# A helical minibinder against Csm2

The binder covered a mostly helical surface of CRISPR system Cms protein Csm2 from Methanobrevibacter, where nonpolar side chains lay among lysines and glutamates beside a loop.

Target sequence: MPNDLKDVENKIKGLKSLKYYEIEEFVKFDGDADKITKQLRNDDIKTSQLRKFFAAVKEIEMYVKDKRVWDDKAKVDFYLLMPKLAYAKGRKVISERFFNLMKITMEKVGSGNKEDTLDDFLRFVQFLEAIVAFFKVNNPGSL

Starting binder, 64 residues: MKLTDSESAIILIALFRIYFALEEIIENADDGEDGRIIRRYAREIRDQLWELVEALRRYHRRQQ

Co-folded model of the target and the binder:
Amino acid sequence: MPNDLKDVENKIKGLKSLKYYEIEEFVKFDGDADKITKQLRNDDIKTSQLRKFFAAVKEIEMYVKDKRVWDDKAKVDFYLLMPKLAYAKGRKVISERFFNLMKITMEKVGSGNKEDTLDDFLRFVQFLEAIVAFFKVNNPGSL
Amino acid sequence: MKLTDSESAIILIALFRIYFALEEIIENADDGEDGRIIRRYAREIRDQLWELVEALRRYHRRQQ
């Protein structure tokens, strides 16, 4: 029986850094994000909590695109995302599997060459965008 | 005509980003008359965009 979540996590762990995760692998129907969110459908994950975390990430994106740099402020704000995720997990409004996926993915931001860290972060934003979108697609309770 | 994976990714990225921008507009429009009008139109566009995403999903499934 395939475990798409584990397969995607292993793929991400094998990357030098997140910029090497090709967009076409996760922004498509039956791609990595679609498969993961189908697998996570029964987990206790609130769409509003995904959007809240996503908003925090988008604030960092706005900052780094405006400044055109990955500086100490961006780095600190990025690291402070983990306490936000841990708090959401502790309140059971995201699942442990979602938390682990984010942790594994975020560990690949800055894991390669230092000059790639901004590109790694921007790829993380794209991946999270796909996750939030496909989670909505695959959780039709709002239709 | 069949879209490549690269073409599909470009389309979906754009649709997702427009969808999220509309969600942000809906959440942040003020409660005045202008804000309520903006929110109403943003909801209409968002709902139409969602219909487009679902139509693309059905098209994709017919290709299987």

All structures and binding effects described here were computed, and would take experiments to confirm.

## Round 1: I13->V, R17->E, R57->A

On binder helix 1, I13 touched target I23 and V27, and R17 formed a salt bridge with target E129. On helix 2, R57 lay against target F29 and V137.

Predicted binding was essentially unchanged, so the starting design remained the current lead. V13 kept target V27, A57 kept target F29, and E17 lost the bridge. A new contact between binder W50 and target A133 may have offset the losses.

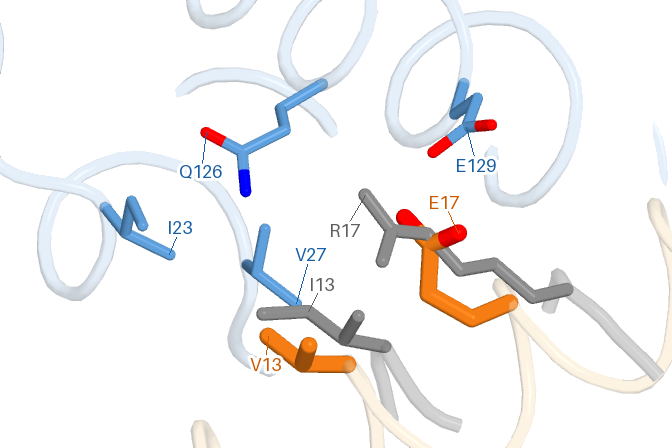
I13->V and R17->E near target I23, V27 and E129, with old side chains gray, new ones orange and target residues blue. Throughout, dashed lines are the polar contacts of just the one model drawn; only those that persist from model to model count as bonds in the text.

## Round 2: A21->D, E24->F, H60->W

Binder A21 and E24 had no lasting target partners, while H60 touched target F29 and hydrogen-bonded to target D30.

The modelled interface improved, and all three substitutions were carried forward. D21 formed a salt bridge with target K58, F24 reached target M62, and W60 covered target F29 and D30. Charge pairing and broader aromatic surfaces plausibly helped, though their shares could not be separated.

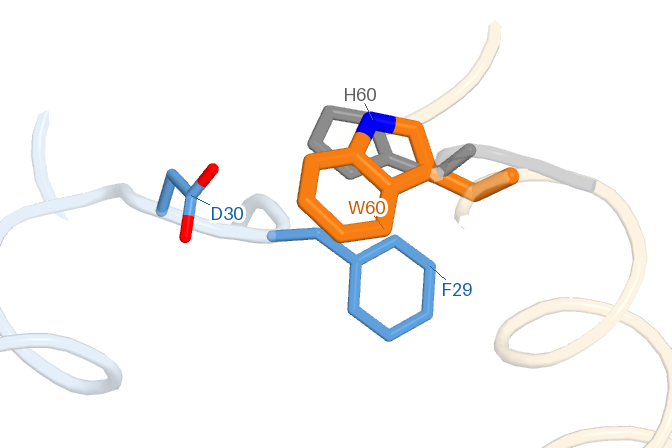
H60->W beside target F29 and D30.

## Round 3: R17->P, F20->I

In the current lead, R17 bridged to target E61 and E129, close to the target's positive K58 and K65. Binder F20 nestled against target F54, E129, V132 and A133.

This variant ranked far worse. P17 made no salt bridges, and I20 no longer reached target A133. Proline lacks a backbone hydrogen-bond donor, so it probably also disturbed helix 1.

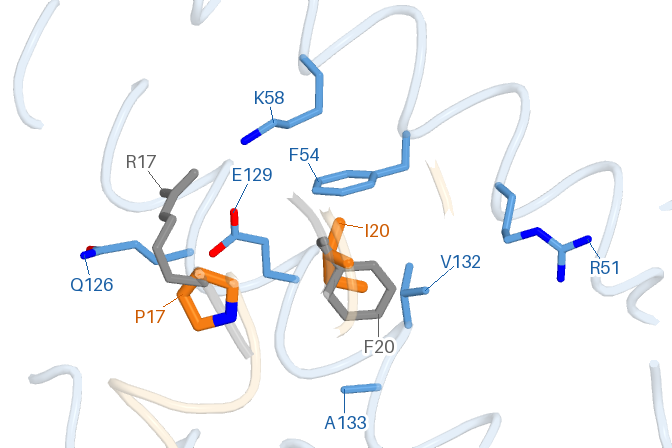
F20->I and R17->P near target F54, E129, V132 and A133.

## Round 4: S6->R, F20->Y

Binder S6 only grazed target E24, while F20 occupied the patch around target F54.

The pair was predicted to weaken binding, although R6 bridged to target E24 and Y20 hydrogen-bonded to the backbone of target V132 and A133. Position 20 lost target E129, and some packing elsewhere disappeared. Stripping water from the new polar groups may have cost more than their bonds returned.

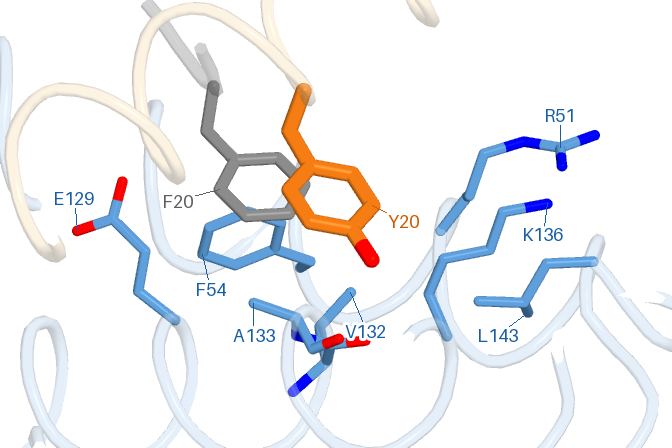
F20->Y among target F54, E129, V132 and A133.

## Round 5: F16->Q, Y19->E

Binder F16 sat among target V27, E129, A130, A133 and F134, and Y19 rested on target K136.

The result was a far poorer predicted binder, which could not be placed reliably on the target. Losing an aromatic ring from a largely nonpolar patch was a likely cause, though E19 may have contributed.

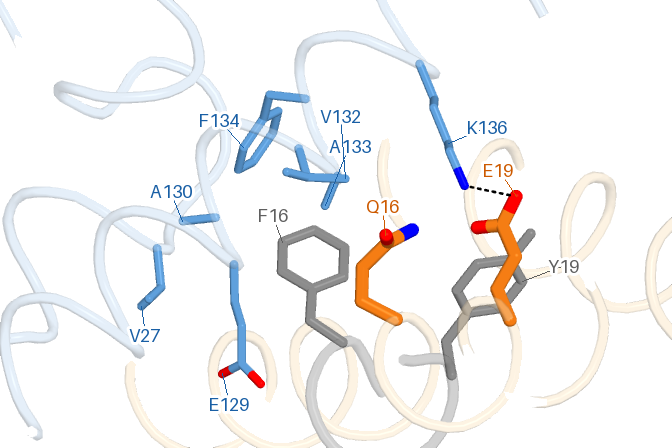
F16->Q and Y19->E with target V27, A130, F134 and K136.

## Round 6: I13->A, R17->K

Binder I13 contacted target I23 and V27, while R17 paired with target E61 and E129.

These substitutions were predicted to strengthen binding and entered the current lead. A13 retained target V27, and binder A9 picked up target I23. K17 kept both bridges and also lay against target E129. Smaller side chains may have let helix 1 settle more comfortably.

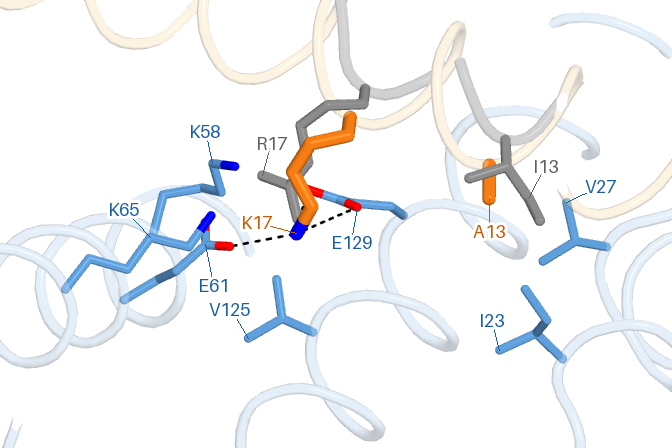
R17->K and I13->A near target I23, V27, E61 and E129.

## Round 7: F16->P, D21->E, L56->E

Binder F16 filled the patch between target V27 and F134, D21 paired with target K58, and L56 touched target F29.

The modelled interface deteriorated sharply, leaving no dependable bound arrangement. As in round 5, the F16 ring was gone, but a helical proline and a charge beside target F29 were also plausible liabilities.

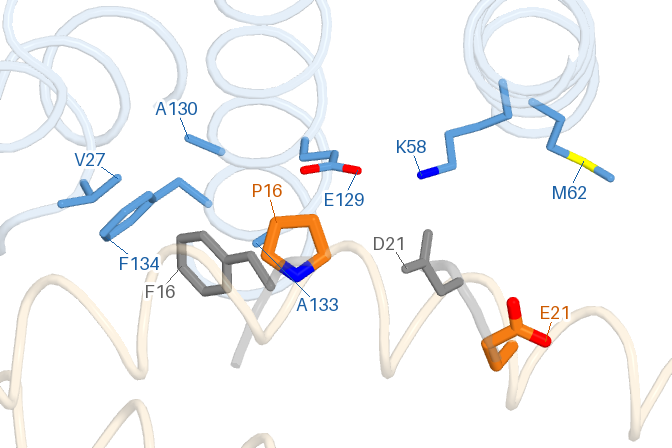
F16->P and D21->E with target V27, K58, A133 and F134.

## Round 8: A9->I, K17->R

Binder A9 lay against target I23 and E24, and K17 bridged to target E61 and E129.

The design ranked worse than the current lead. I9 exchanged target I23 for V27, R17 kept lysine's partners, and binder F24 lost target E59. Extra bulk at either position may have shifted the helix.

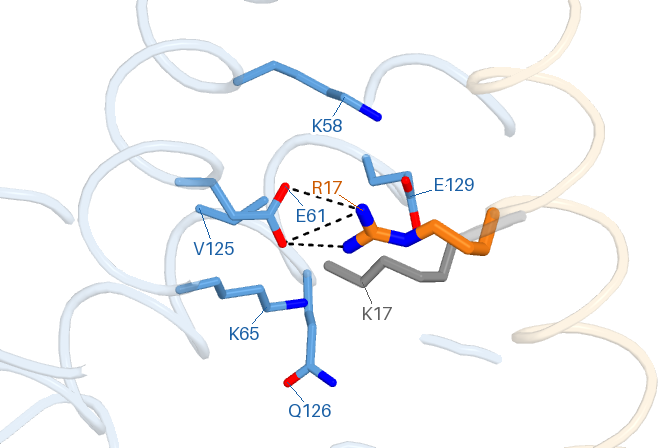
K17->R among target K58, E61, K65 and E129.

## Round 9: D5->N, A13->L, V53->L

Binder D5 formed a salt bridge with target K28, A13 touched target V27, and V53 skimmed target F29 and V137.

Together, the substitutions were predicted to impair binding severely. Neutral N5 lost its bridge, L13 reached target Q126, and L53 remained marginal. Binder D21 also lost its bridge to target K58, although binder E27 gained one with target R51, suggesting that the helix had moved.

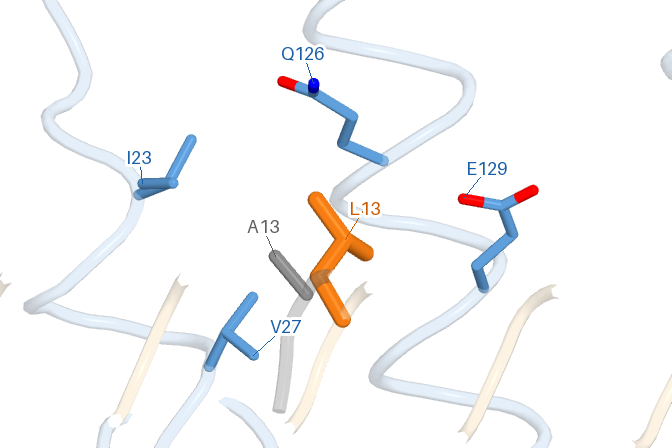
A13->L near target I23, V27 and Q126.

## Round 10: A9->L, F24->Y, L56->Q

Binder A9 met target I23 and E24, F24 spanned target K58, E59 and M62, and L56 contacted target F29.

A poorer predicted binder emerged. L9 lost target I23, Y24 lost target K58, and Q56 scarcely reached target F29. Thinner packing at several sites probably added up.

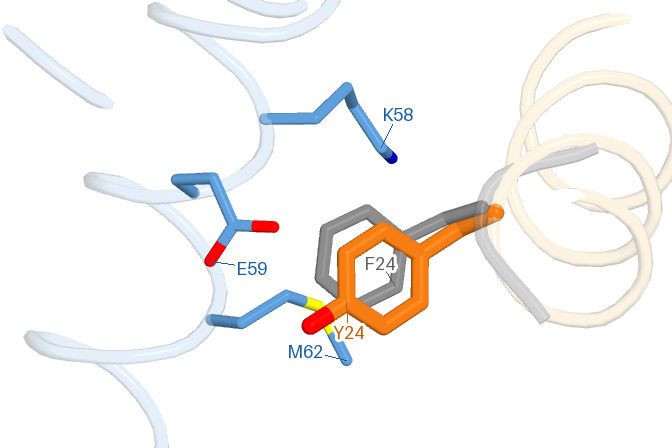
F24->Y beside target K58, E59 and M62.

## Round 11: Y19->F, V53->G

Binder Y19 leaned on target K136, while V53 made only glancing contact with target F29 and V137.

The variant ranked far worse. F19 still touched target K136 and G53 had no steady partner, while binder A9 and W50 lost target I23 and A133, respectively. These modest changes hardly explained the drop. Flexible glycine may have destabilized helix 2.

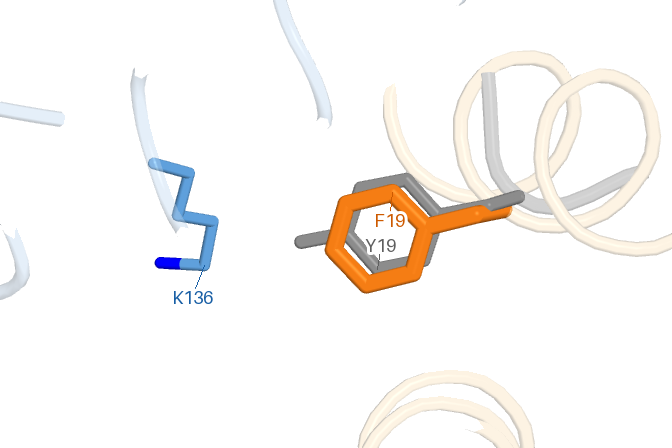
Y19->F beside target K136.

## Round 12: K17->H, D21->T, R57->K

Binder K17 paired with target E61 and E129, D21 paired with target K58, and R57 touched target F29 and V137.

Predicted binding held about level, and the current lead stayed. H17 hydrogen-bonded to target E129, T21 only brushed target K58, and K57 kept arginine's contacts. Salt bridges vanished along with nearby like-charge pairings, so the effects may have cancelled.

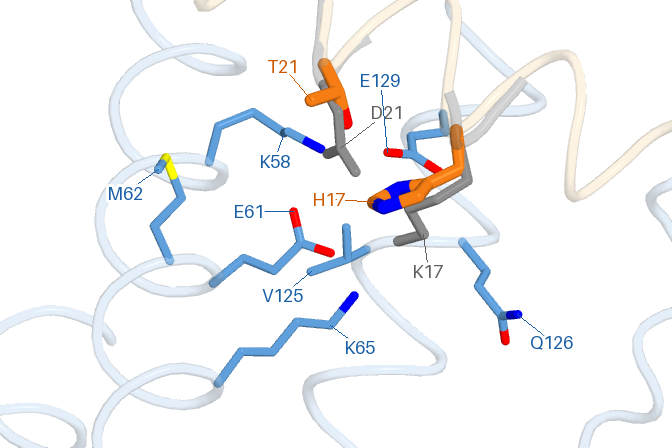
K17->H and D21->T near target K58, E61, K65 and E129.

## Round 13: L49->A, R57->K

Binder L49 had no persistent target contact, and R57 rested against target F29 and V137.

The pair was predicted to improve binding, and this design became the current lead. A49 remained off the interface and K57 had the same partners as arginine, so the contacts did not explain the gain.

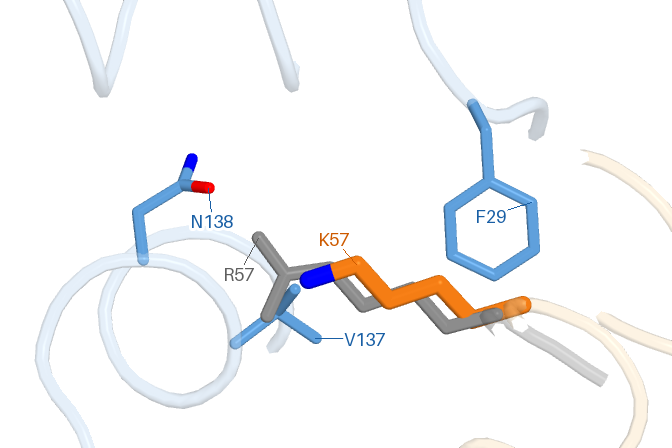
R57->K near target F29, V137 and N138.

## Round 14: F24->E, K57->M

Binder F24 covered target K58, E59 and M62, while K57 met target F29 and V137.

The modelled interface deteriorated greatly. Binder E24 merely grazed target A55, M57 shifted to target F134, and binder D5 lost its bridge to target K28. Replacing a ring with a carboxylate near target E59 probably hurt, though M57 could have contributed.

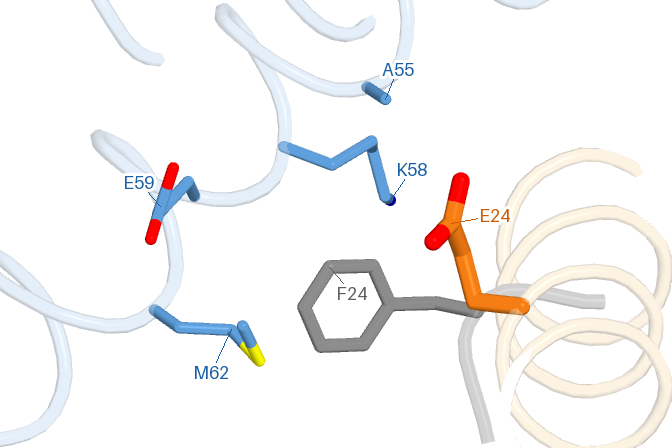
F24->E near target A55, K58, E59 and M62.

## Round 15: L12->E, V53->F

Binder L12 lay on target V27 and F29, with V53 at the fringe of target F29 and V137.

This combination was predicted to weaken binding. E12 kept leucine's neighbours and F53 engaged target F29, F134 and V137, but binder D5, A9 and A13 lost contacts. A charge on nonpolar surface, or crowding by the new ring, may have unseated helix 1.

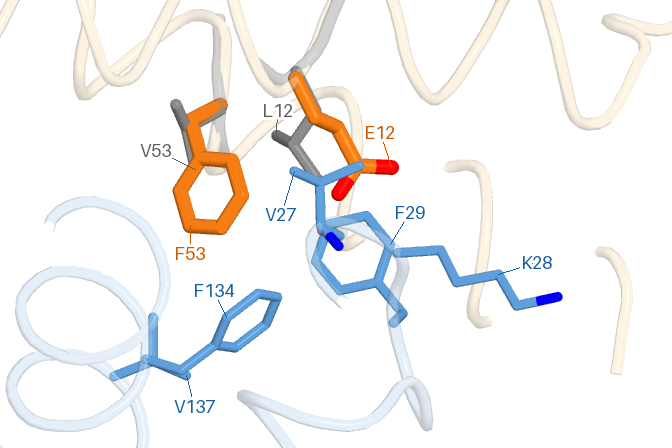
L12->E and V53->F near target V27, F29, F134 and V137.

## Round 16: E27->N, E54->L

Neither binder E27 nor binder E54 touched the target consistently.

The design ranked about the same and was not kept. N27 and L54 also lacked target partners, which probably explained the tolerance. A bridge appeared between binder E23 and target R51 without evident benefit.

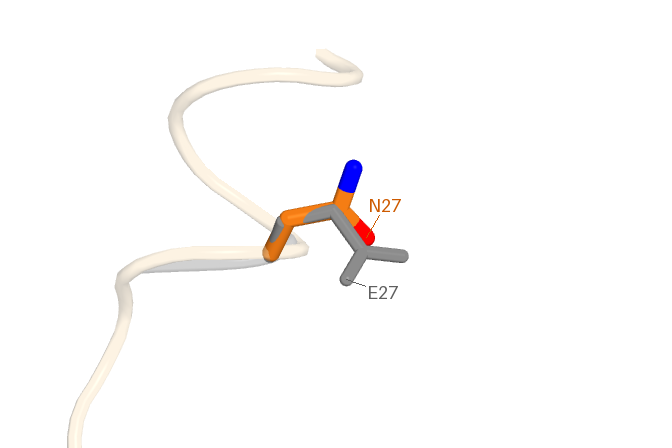
E27->N, with no target residue close enough to draw.

## The final design

The round 13 design was best overall, ranking far better than the start with a confidently predicted interface. It carried I13->A, R17->K, A21->D, E24->F, L49->A, R57->K and H60->W.

Final sequence: MKLTDSESAIILAALFKIYFDLEFIIENADDGEDGRIIRRYAREIRDQAWELVEALKRYWRRQQ

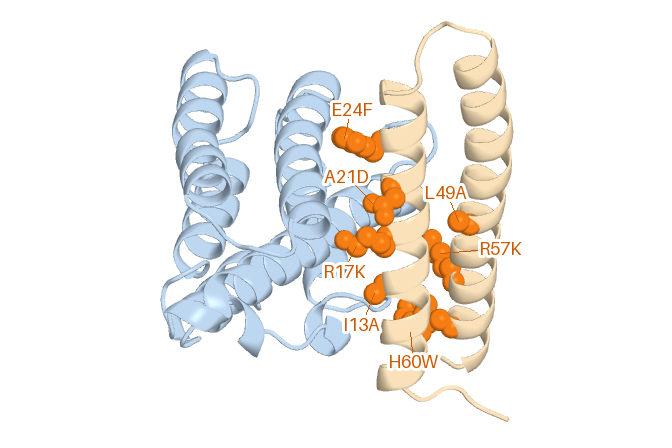
The final complex, with the target pale blue, the binder pale orange and side chains that differ from the start as orange spheres.

## What the predictions favored

Because substitutions always came in groups, preferences at single positions remained inferences. The predictions favored an aromatic stripe on binder helix 1: F16 between target V27 and F134, F20 against target F54 and V132, and F24 over target M62. Beside it, binder Y19 rested on target K136. Alanines suited binder positions 9 and 13, and nonpolar L12 suited target V27 and F29. On helix 2, W50, K57 and W60 covered the surface from target V137 to F29.

The favored charges were binder D5 opposite target K28, K17 opposite target E61 and E129, and D21 opposite target K58, although histidine and threonine together were tolerated at the latter two positions. The predictions disfavored combinations that put proline in helix 1, glycine at binder position 53, more bulk at 9 or 13, or more polar side chains at 12, 16, 20, 24 or 56.